Interviewer: The target is a PPC domain-containing protein from Alcaligenaceae, with this sequence: MTDKIECGRVGRIVTARLMCNDDLVTGIEDACVKYGINRAFVKSGLGSLFRTSLMQNEGAHAKTIEVSGFAVEVLSLNGEIELAPATQTPVARLYGIVADNQGTVFAGRFVKSEAPVCVTVEVVIQEWIASDERYG

The starting nanobody is: QVQLQESGGGLVQPGGSLRLSCAASGSTSGILLMGWYRQVPGKERELVATILSDDNTYFADSARGRFTISRGNAKNTVYLQMNNLKPEDTAVYYCWSALWYNLFTATWGQGTQVTVSS

Structure prediction before any mutation:
Amino acid sequence: MTDKIECGRVGRIVTARLMCNDDLVTGIEDACVKYGINRAFVKSGLGSLFRTSLMQNEGAHAKTIEVSGFAVEVLSLNGEIELAPATQTPVARLYGIVADNQGTVFAGRFVKSEAPVCVTVEVVIQEWIASDERYG
Amino acid sequence: QVQLQESGGGLVQPGGSLRLSCAASGSTSGILLMGWYRQVPGKERELVATILSDDNTYFADSARGRFTISRGNAKNTVYLQMNNLKPEDTAVYYCWSALWYNLFTATWGQGTQVTVSS
Repeated sequence: MTDKIECGRVGRIVTARLMCNDDLVTGIEDACVKYGINRAFVKSGLGSLFRTSLMQNEGAHAKTIEVSGFAVEVLSLNGEIELAPATQTPVARLYGIVADNQGTVFAGRFVKSEAPVCVTVEVVIQEWIASDERYG
Repeated sequence: QVQLQESGGGLVQPGGSLRLSCAASGSTSGILLMGWYRQVPGKERELVATILSDDNTYFADSARGRFTISRGNAKNTVYLQMNNLKPEDTAVYYCWSALWYNLFTATWGQGTQVTVSS
């Protein structure tokens, strides 16, 4: 899809509770596998992580920062879910804002397998059904 | 308020073991998390292990497989069993706890020194 505008509709809205030691990224991908969701937006997330790695910038200037504390609070979570052509599995690209225990705020892309959930993270996943030749 | 008292630190040879204890007292009914941080002088504190009130546990990579964390029968005491100790485990170990309604603010113990040296 290369058009600047895509029409579609919201399919299922899934709320997922990620539990202690689930990974934020793979936990969301696993929830999508469970419900057969291949295209979606992650619209919110709230909860805590033991730590996280955030990638900032992209390409040759990409850098990763490490955020840790007693609990790293997730203040903002959003992103996209798309089916990876090679593996036919949903892949999440997740961005957000976290705070450490000193209240310092960090933003970036959550690195897969580097965001273990502390207590819980509640996530809203909004399935996207692209409008093409088919409606409903 | 919650007060934490650590004990069990000391001097041990490489390969040895120590068991740290942390006793919580005061208003302990709201404790959701307890665990251990350690600090090498001149460095930031680093997480070692956490135990939740439902007994789920978390370990930093440096502790995984060598350390275990457990709760005593009264549930207000937490133990860190440290096995196969290495010189890089030398640090002040701090017990900490957090209440279910405020995970930003922890209660800390005063720390107990662990020294691993030949």

Designer: All structures and outcomes here are computed, so anything said about binding is a prediction rather than a measurement.

Interviewer: Numbering sequentially along each chain, the first trial changes the binder's leucine 52 to isoleucine, alanine 98 to valine and threonine 105 to valine. How does it fare?

Designer: It ranks higher than the start and becomes the parent, the design that new edits build on. In CDR2, Leu52 lies against the target's Cys20 and Phe50, whereas Ile52 meets Cys118 and Val119. In CDR3, Val98 reaches the target's Phe70, which the smaller alanine does not steadily touch. Position 105 has no lasting contact either way.

Elsewhere, the binder's Tyr58 gains packing against the target's Arg51, its Tyr37 loses hydrogen bonds to the backbone of Gly69 and Phe70, and its Phe104 leaves Ala99. Better nonpolar packing may outweigh those losses, but no single edit can take the credit.

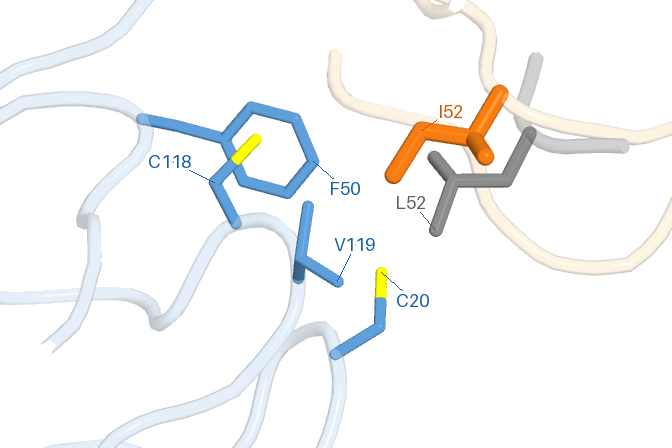
Leucine 52 to isoleucine, with the old side chain in gray, the new one in orange, and the target's Cys20, Phe50, Cys118 and Val119 in blue. Here and below, any dashes link polar atoms that lie close in one sampled model; the text counts only contacts that most of the models share.

Interviewer: What about asparagine 56 to arginine, in CDR2?

Designer: That ranks far lower than the parent. Asn56 rests against the target's Cys20, and with arginine the prediction finds no reliable placement for the binder. A long, charged side chain may be hard to fit in this parent, though there are no new contacts to confirm that.

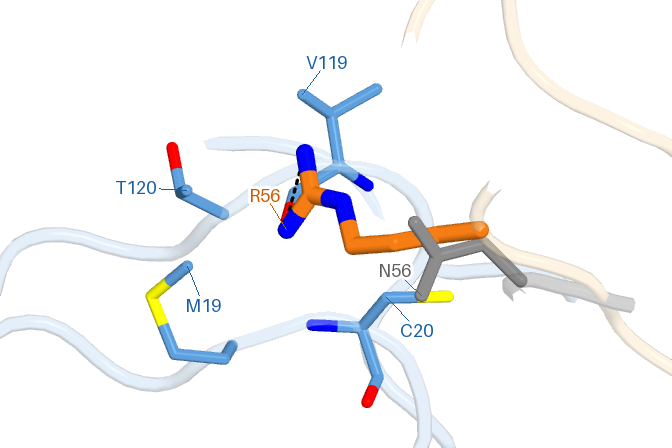
Asparagine 56 to arginine, with the target's Met19, Cys20, Val119 and Thr120.

Interviewer: And phenylalanine 104 to arginine, in CDR3?

Designer: Far lower, so phenylalanine stays. Its ring lies against the target's Asp100, Asn101 and Gly103, while the variant has no dependable binding pose. An arginine near an aspartate sounds attractive, but this patch may need a flat, nonpolar face more than an opposite charge.

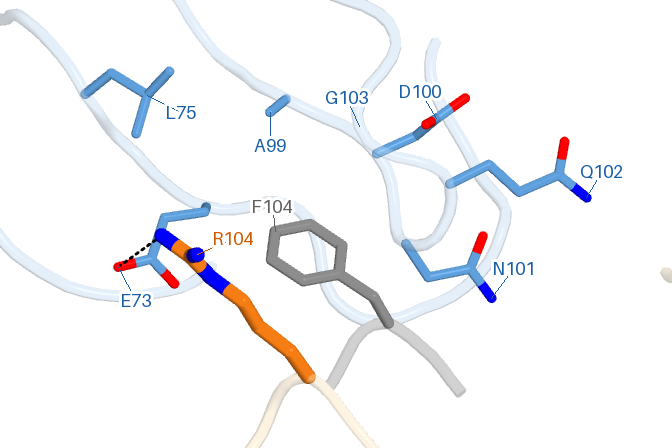
Phenylalanine 104 to arginine, with the target's Glu73, Leu75, Ala99, Asp100, Asn101, Gln102 and Gly103.

Interviewer: What happens with alanine 106 to glycine?

Designer: The design ranks far lower, and its position on the target becomes uncertain. Ala106, in CDR3, sets its methyl group against the target's Phe70. Glycine removes that group and makes the backbone more flexible, and either effect could matter.

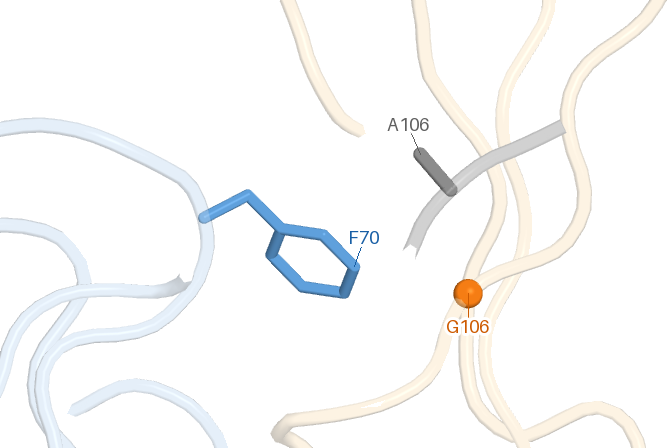
Alanine 106 to glycine, with the target's Phe70.

Interviewer: Next is threonine 57 to tyrosine, in CDR2.

Designer: This ranks higher, and Tyr57 is carried forward. Both residues hydrogen-bond to the target's Asn21 through their own backbone, which needs no particular side chain. The one gain is in another loop, where the binder's Phe104 regains the target's Ala99. The binder may settle a little differently, but the local contacts don't explain the improvement.

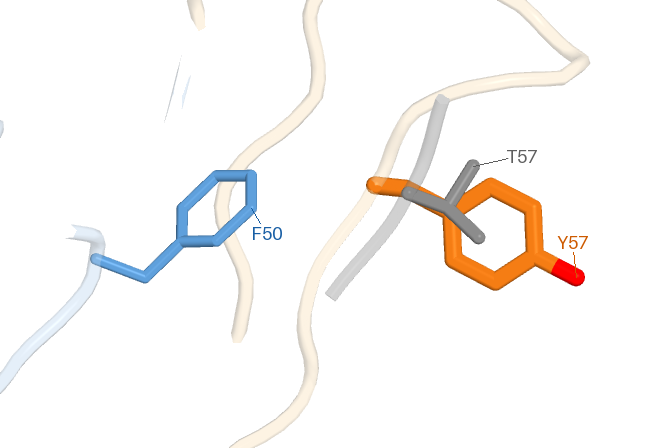
Threonine 57 to tyrosine, with the target's Phe50.

Interviewer: How about leucine 32 to glutamate, tyrosine 57 to leucine and tyrosine 58 to leucine together?

Designer: They rank far lower, with no trustworthy pose. In the parent, Leu32 of CDR1 touches the target's Val119, Tyr57 makes its backbone bond to Asn21, and Tyr58 lies across Phe50, Arg51 and Pro116. Putting a charge beside a valine could hurt, as could removing a ring that suits aromatic and proline neighbours. This trial can't separate the causes.

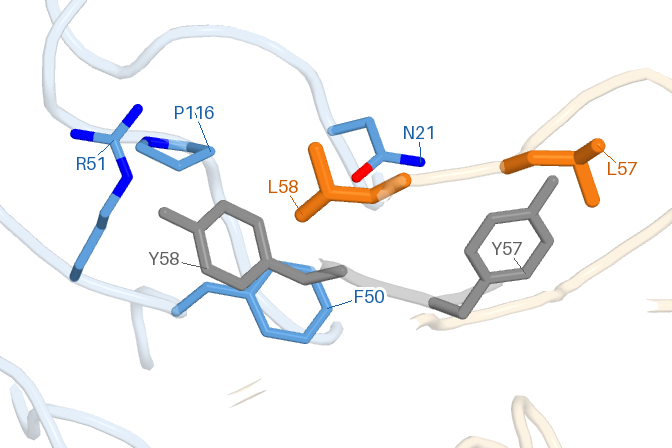
Tyrosine 58 to leucine and tyrosine 57 to leucine, with the target's Asn21, Phe50, Arg51 and Pro116.

Interviewer: What does leucine 103 to arginine do?

Designer: It ranks far below the parent. Leu103, in CDR3, sits against the target's Glu73, so one might expect arginine to form a salt bridge, yet no convincing complex emerges. Glutamate also has a nonpolar stretch of side chain, and leucine may be useful for covering it.

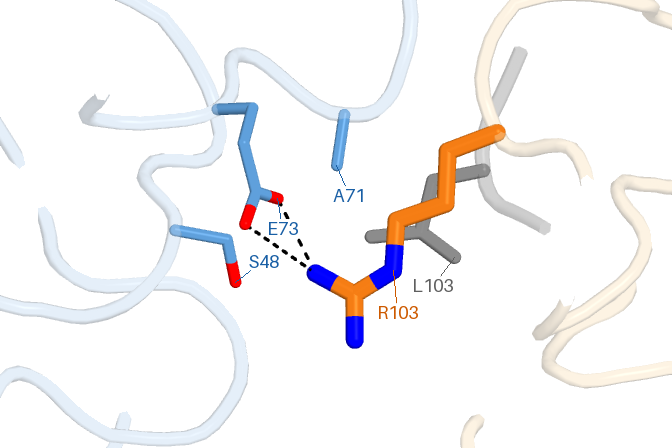
Leucine 103 to arginine, with the target's Ser48, Ala71 and Glu73.

Interviewer: Back at position 56, what about asparagine 56 to tyrosine?

Designer: Lower, so the parent is unchanged. Tyrosine touches the target's Cys20 just as asparagine does, and the larger ring finds no additional partner. The contacts give no clear reason for the drop.

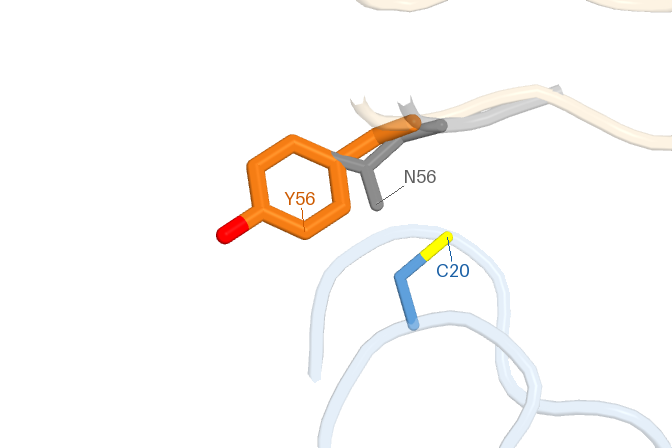
Asparagine 56 to tyrosine, with the target's Cys20.

Interviewer: Now take aspartate 54 to glutamate, tyrosine 57 to threonine and valine 105 to threonine.

Designer: The combination ranks lower. Neither position 54, in CDR2, nor position 105 holds a steady contact before or after, and Thr57 keeps the backbone bond to the target's Asn21. The result agrees with the earlier preference for tyrosine at 57, although the other edits may contribute.

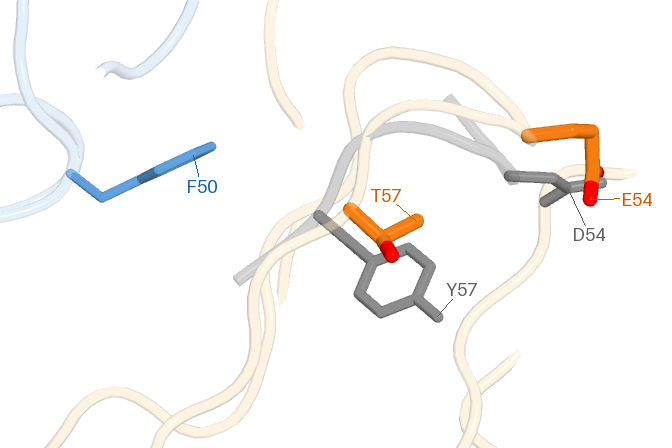
Tyrosine 57 to threonine and aspartate 54 to glutamate, with the target's Phe50.

Interviewer: And asparagine 56 to aspartate, tyrosine 58 to phenylalanine and leucine 103 to glycine?

Designer: That set ranks far lower, and the binder can't be placed with confidence. It puts a negative charge at the position facing the target's Cys20, removes the hydroxyl from the ring beside Phe50, Arg51 and Pro116, and deletes the side chain that meets Glu73. Any of these could be responsible.

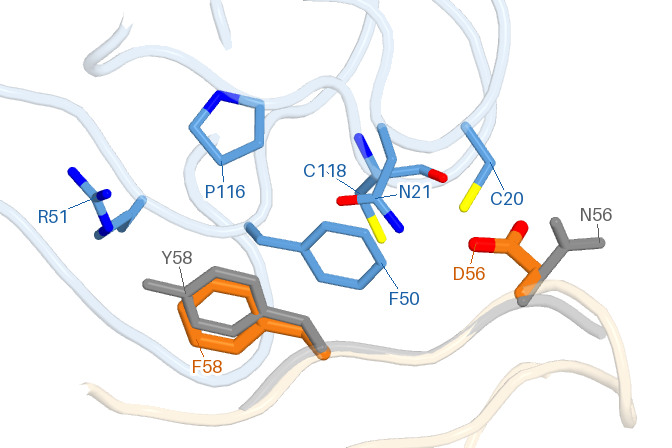
Tyrosine 58 to phenylalanine and asparagine 56 to aspartate, overlaid on the parent's pose, with the target's Cys20, Asn21, Phe50, Arg51, Pro116 and Cys118.

Interviewer: What comes of leucine 33 to arginine, asparagine 56 to aspartate and phenylalanine 104 to aspartate?

Designer: Another far lower ranking, without a settled pose. In the parent, Leu33 of CDR1 contacts the target's Cys118, Asn56 meets Cys20, and Phe104 spans Glu73, Ala99, Asp100, Asn101 and Gly103. All the replacements are charged. Aspartate at 104 could be repelled by the target's acidic residues, though its effect isn't isolated here.

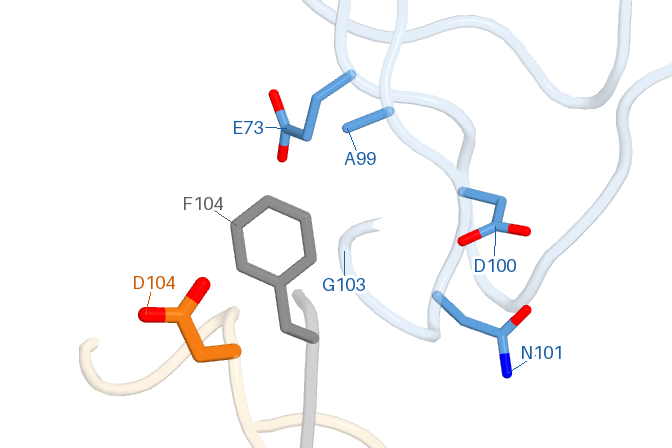
Phenylalanine 104 to aspartate, overlaid on the parent's pose, with the target's Glu73, Ala99, Asp100, Asn101 and Gly103.

Interviewer: Asparagine 56 to arginine comes up again, on the present parent. How does it do?

Designer: This time it ranks higher, and Arg56 joins the parent. Arginine lies against the target's Cys20 as asparagine does, with no salt bridge to account for the gain. The only sequence difference from the earlier attempt is tyrosine in place of threonine at 57. That neighbour may help the loop accommodate arginine, or the prediction may simply be sensitive here. Either way, an edit's result on one parent need not hold on another.

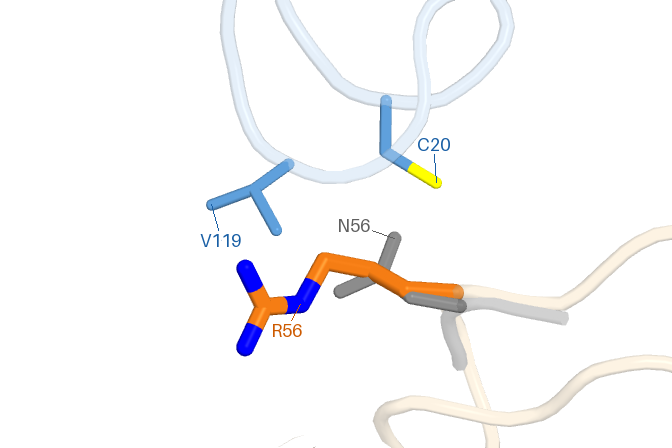
Asparagine 56 to arginine, with the target's Cys20 and Val119.

Interviewer: What about arginine 56 to tryptophan, tyrosine 58 to arginine and valine 98 to isoleucine?

Designer: Together they rank far lower and leave the docking unresolved. Tryptophan brings rigid bulk to the spot by the target's Cys20, arginine replaces the ring over Phe50, Arg51 and Pro116, and isoleucine enlarges the side chain next to Phe70. Repulsion between the binder's Arg58 and the target's Arg51 is one plausible cause among several.

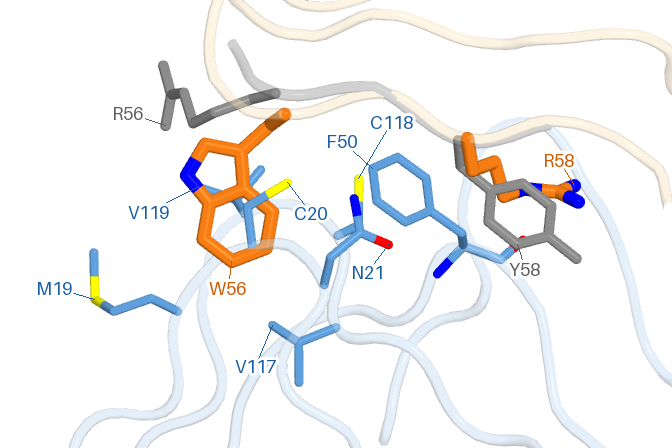
Tyrosine 58 to arginine and arginine 56 to tryptophan, overlaid on the parent's pose, with the target's Met19, Cys20, Asn21, Phe50, Val117, Cys118 and Val119.

Interviewer: How do leucine 32 to methionine, leucine 33 to isoleucine and alanine 106 to valine compare?

Designer: They rank far lower, though all stay nonpolar. Met32 keeps the target's Val119, Val106 keeps Phe70, and the binder's Tyr37 gains contact with Gly69. But where Leu33 packs against Cys118, Ile33 only grazes it, along with Phe70, Ala71 and Val119. Isoleucine and valine branch close to the backbone, so shape may be the problem at 33, at 106 or at both.

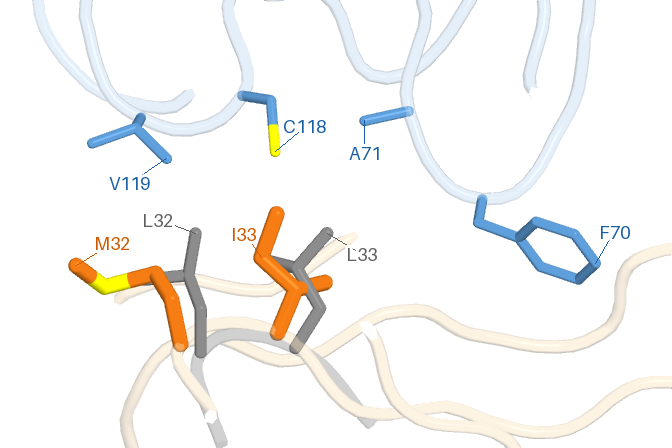
Leucine 33 to isoleucine and leucine 32 to methionine, with the target's Phe70, Ala71, Cys118 and Val119.

Interviewer: Within CDR3, what about tryptophan 96 to valine, valine 98 to methionine and valine 105 to methionine?

Designer: Far lower than the parent. Positions 96 and 98 still touch the target's Phe70, and Met98 adds Ala71, while position 105 goes from brushing Phe70 to brushing Asn101. The binder's Leu33 trades Cys118 for Phe70, its Thr50 also reaches Phe70, and its Phe104 loses Asp100 and Asn101. Perhaps the binder shifts to fill the space left by tryptophan, at a cost to other contacts, but the methionines may also play a part.

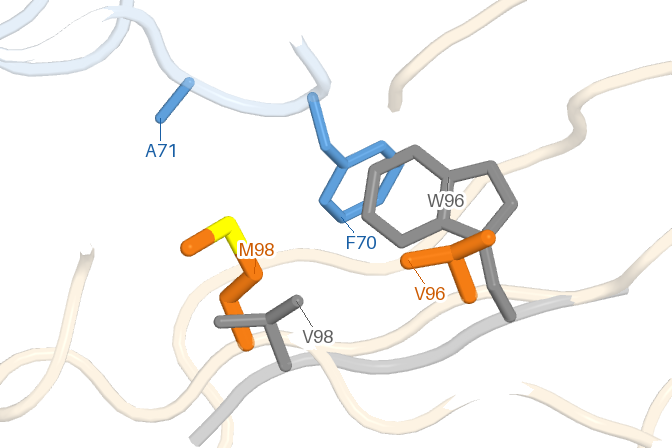
Valine 98 to methionine and tryptophan 96 to valine, with the target's Phe70 and Ala71.

Interviewer: And threonine 50 to valine alone, in CDR2?

Designer: It ranks far lower, despite the similar shape. Both side chains sit against the target's Phe50, and the binder's Tyr58 even gains a hydrogen bond to Arg51, so the contacts don't explain the drop. Threonine's hydroxyl might have a role within the binder itself.

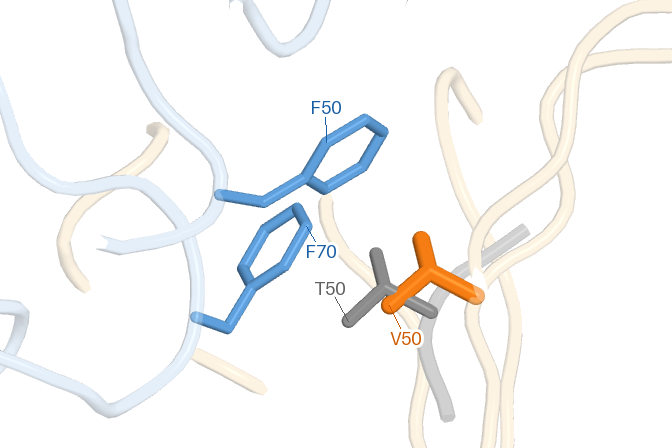
Threonine 50 to valine, with the target's Phe50 and Phe70.

Interviewer: What is the result of leucine 32 to arginine?

Designer: A far lower ranking. Arginine still reaches the target's Val119, but a valine offers nothing to balance its charge. Leucine probably suits that nonpolar surface better.

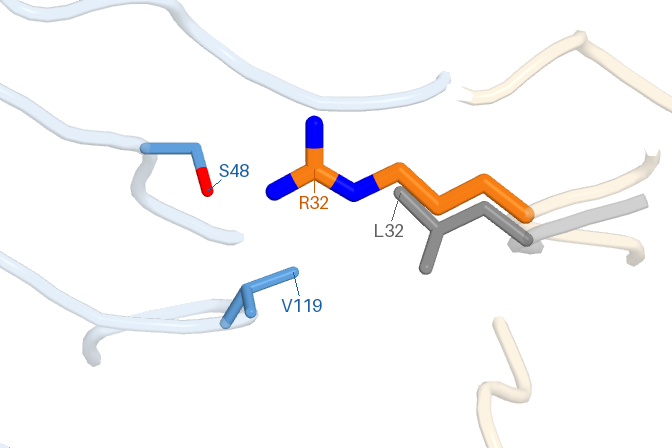
Leucine 32 to arginine, with the target's Ser48 and Val119.

Interviewer: How about leucine 33 to isoleucine, isoleucine 52 to tyrosine and phenylalanine 104 to tyrosine?

Designer: This variant ranks far lower, with no credible pose. The parent's Leu33 and Ile52 share the target's Cys118, and Ile52 also meets Val119, so reshaping one and enlarging the other may spoil the fit. Tyrosine at 104 also adds a hydroxyl to the ring lying by Glu73 and the stretch from Ala99 to Gly103. Which change matters most is unknown.

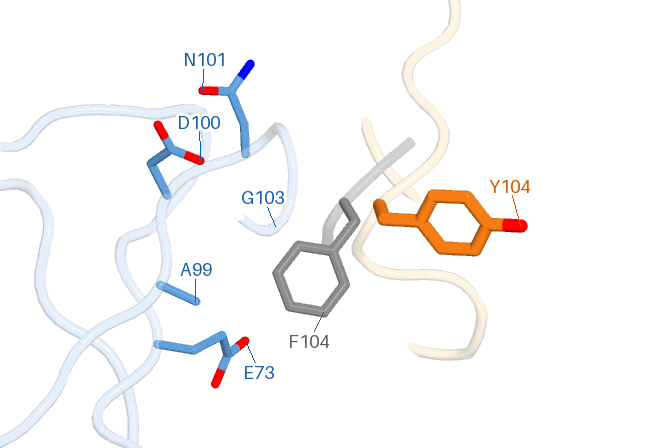
Phenylalanine 104 to tyrosine, overlaid on the parent's pose, with the target's Glu73, Ala99, Asp100, Asn101 and Gly103.

Interviewer: Which design comes out best overall?

Designer: The one carrying Ile52, Arg56, Tyr57, Val98 and Val105. It ranks far higher than the start, and its predicted interface is moderately confident. Its sequence is: QVQLQESGGGLVQPGGSLRLSCAASGSTSGILLMGWYRQVPGKERELVATIISDDRYYFADSARGRFTISRGNAKNTVYLQMNNLKPEDTAVYYCWSVLWYNLFVATWGQGTQVTVSS

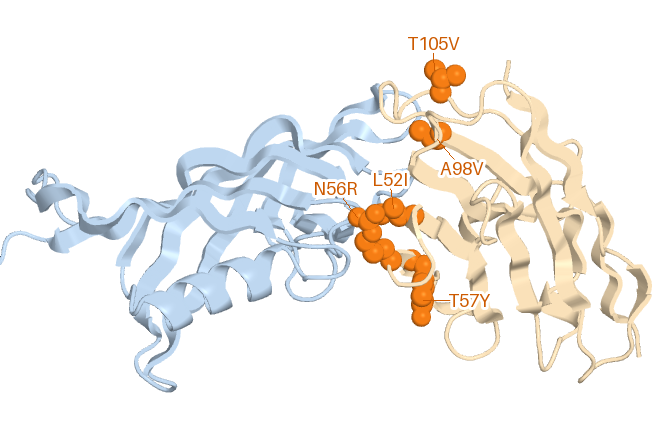
The whole final complex, with the target in pale blue, the binder in pale orange and the side chains that differ from the start as orange spheres.

Interviewer: So what does this target want from a binder?

Designer: The predictions favor closely fitted, mostly nonpolar packing. The target's Phe70 is surrounded by the binder's Trp96, Val98 and Ala106, along with the framework's Tyr37 and Trp108, a mix of large rings and small side chains. Its Cys118 and Val119 take the aliphatic Leu32, Leu33 and Ile52. Its Phe50 is met by the binder's Thr50, where valine is no substitute, and by Tyr58, whose ring also covers Arg51 and Pro116.

Around the target's Glu73 and Asp100, the predictions favor Leu103 and Phe104, despite the acidic surroundings. By its Cys20 and Asn21, they favor Tyr57 with its backbone hydrogen bond, and Arg56 only with that tyrosine beside it.

They disfavor arginine at 32, 103 or 104, glycine at 106 and tyrosine at 56. Replacing Leu33, Ile52, Tyr58 or Trp96 also looks risky, although that evidence comes only from combined edits.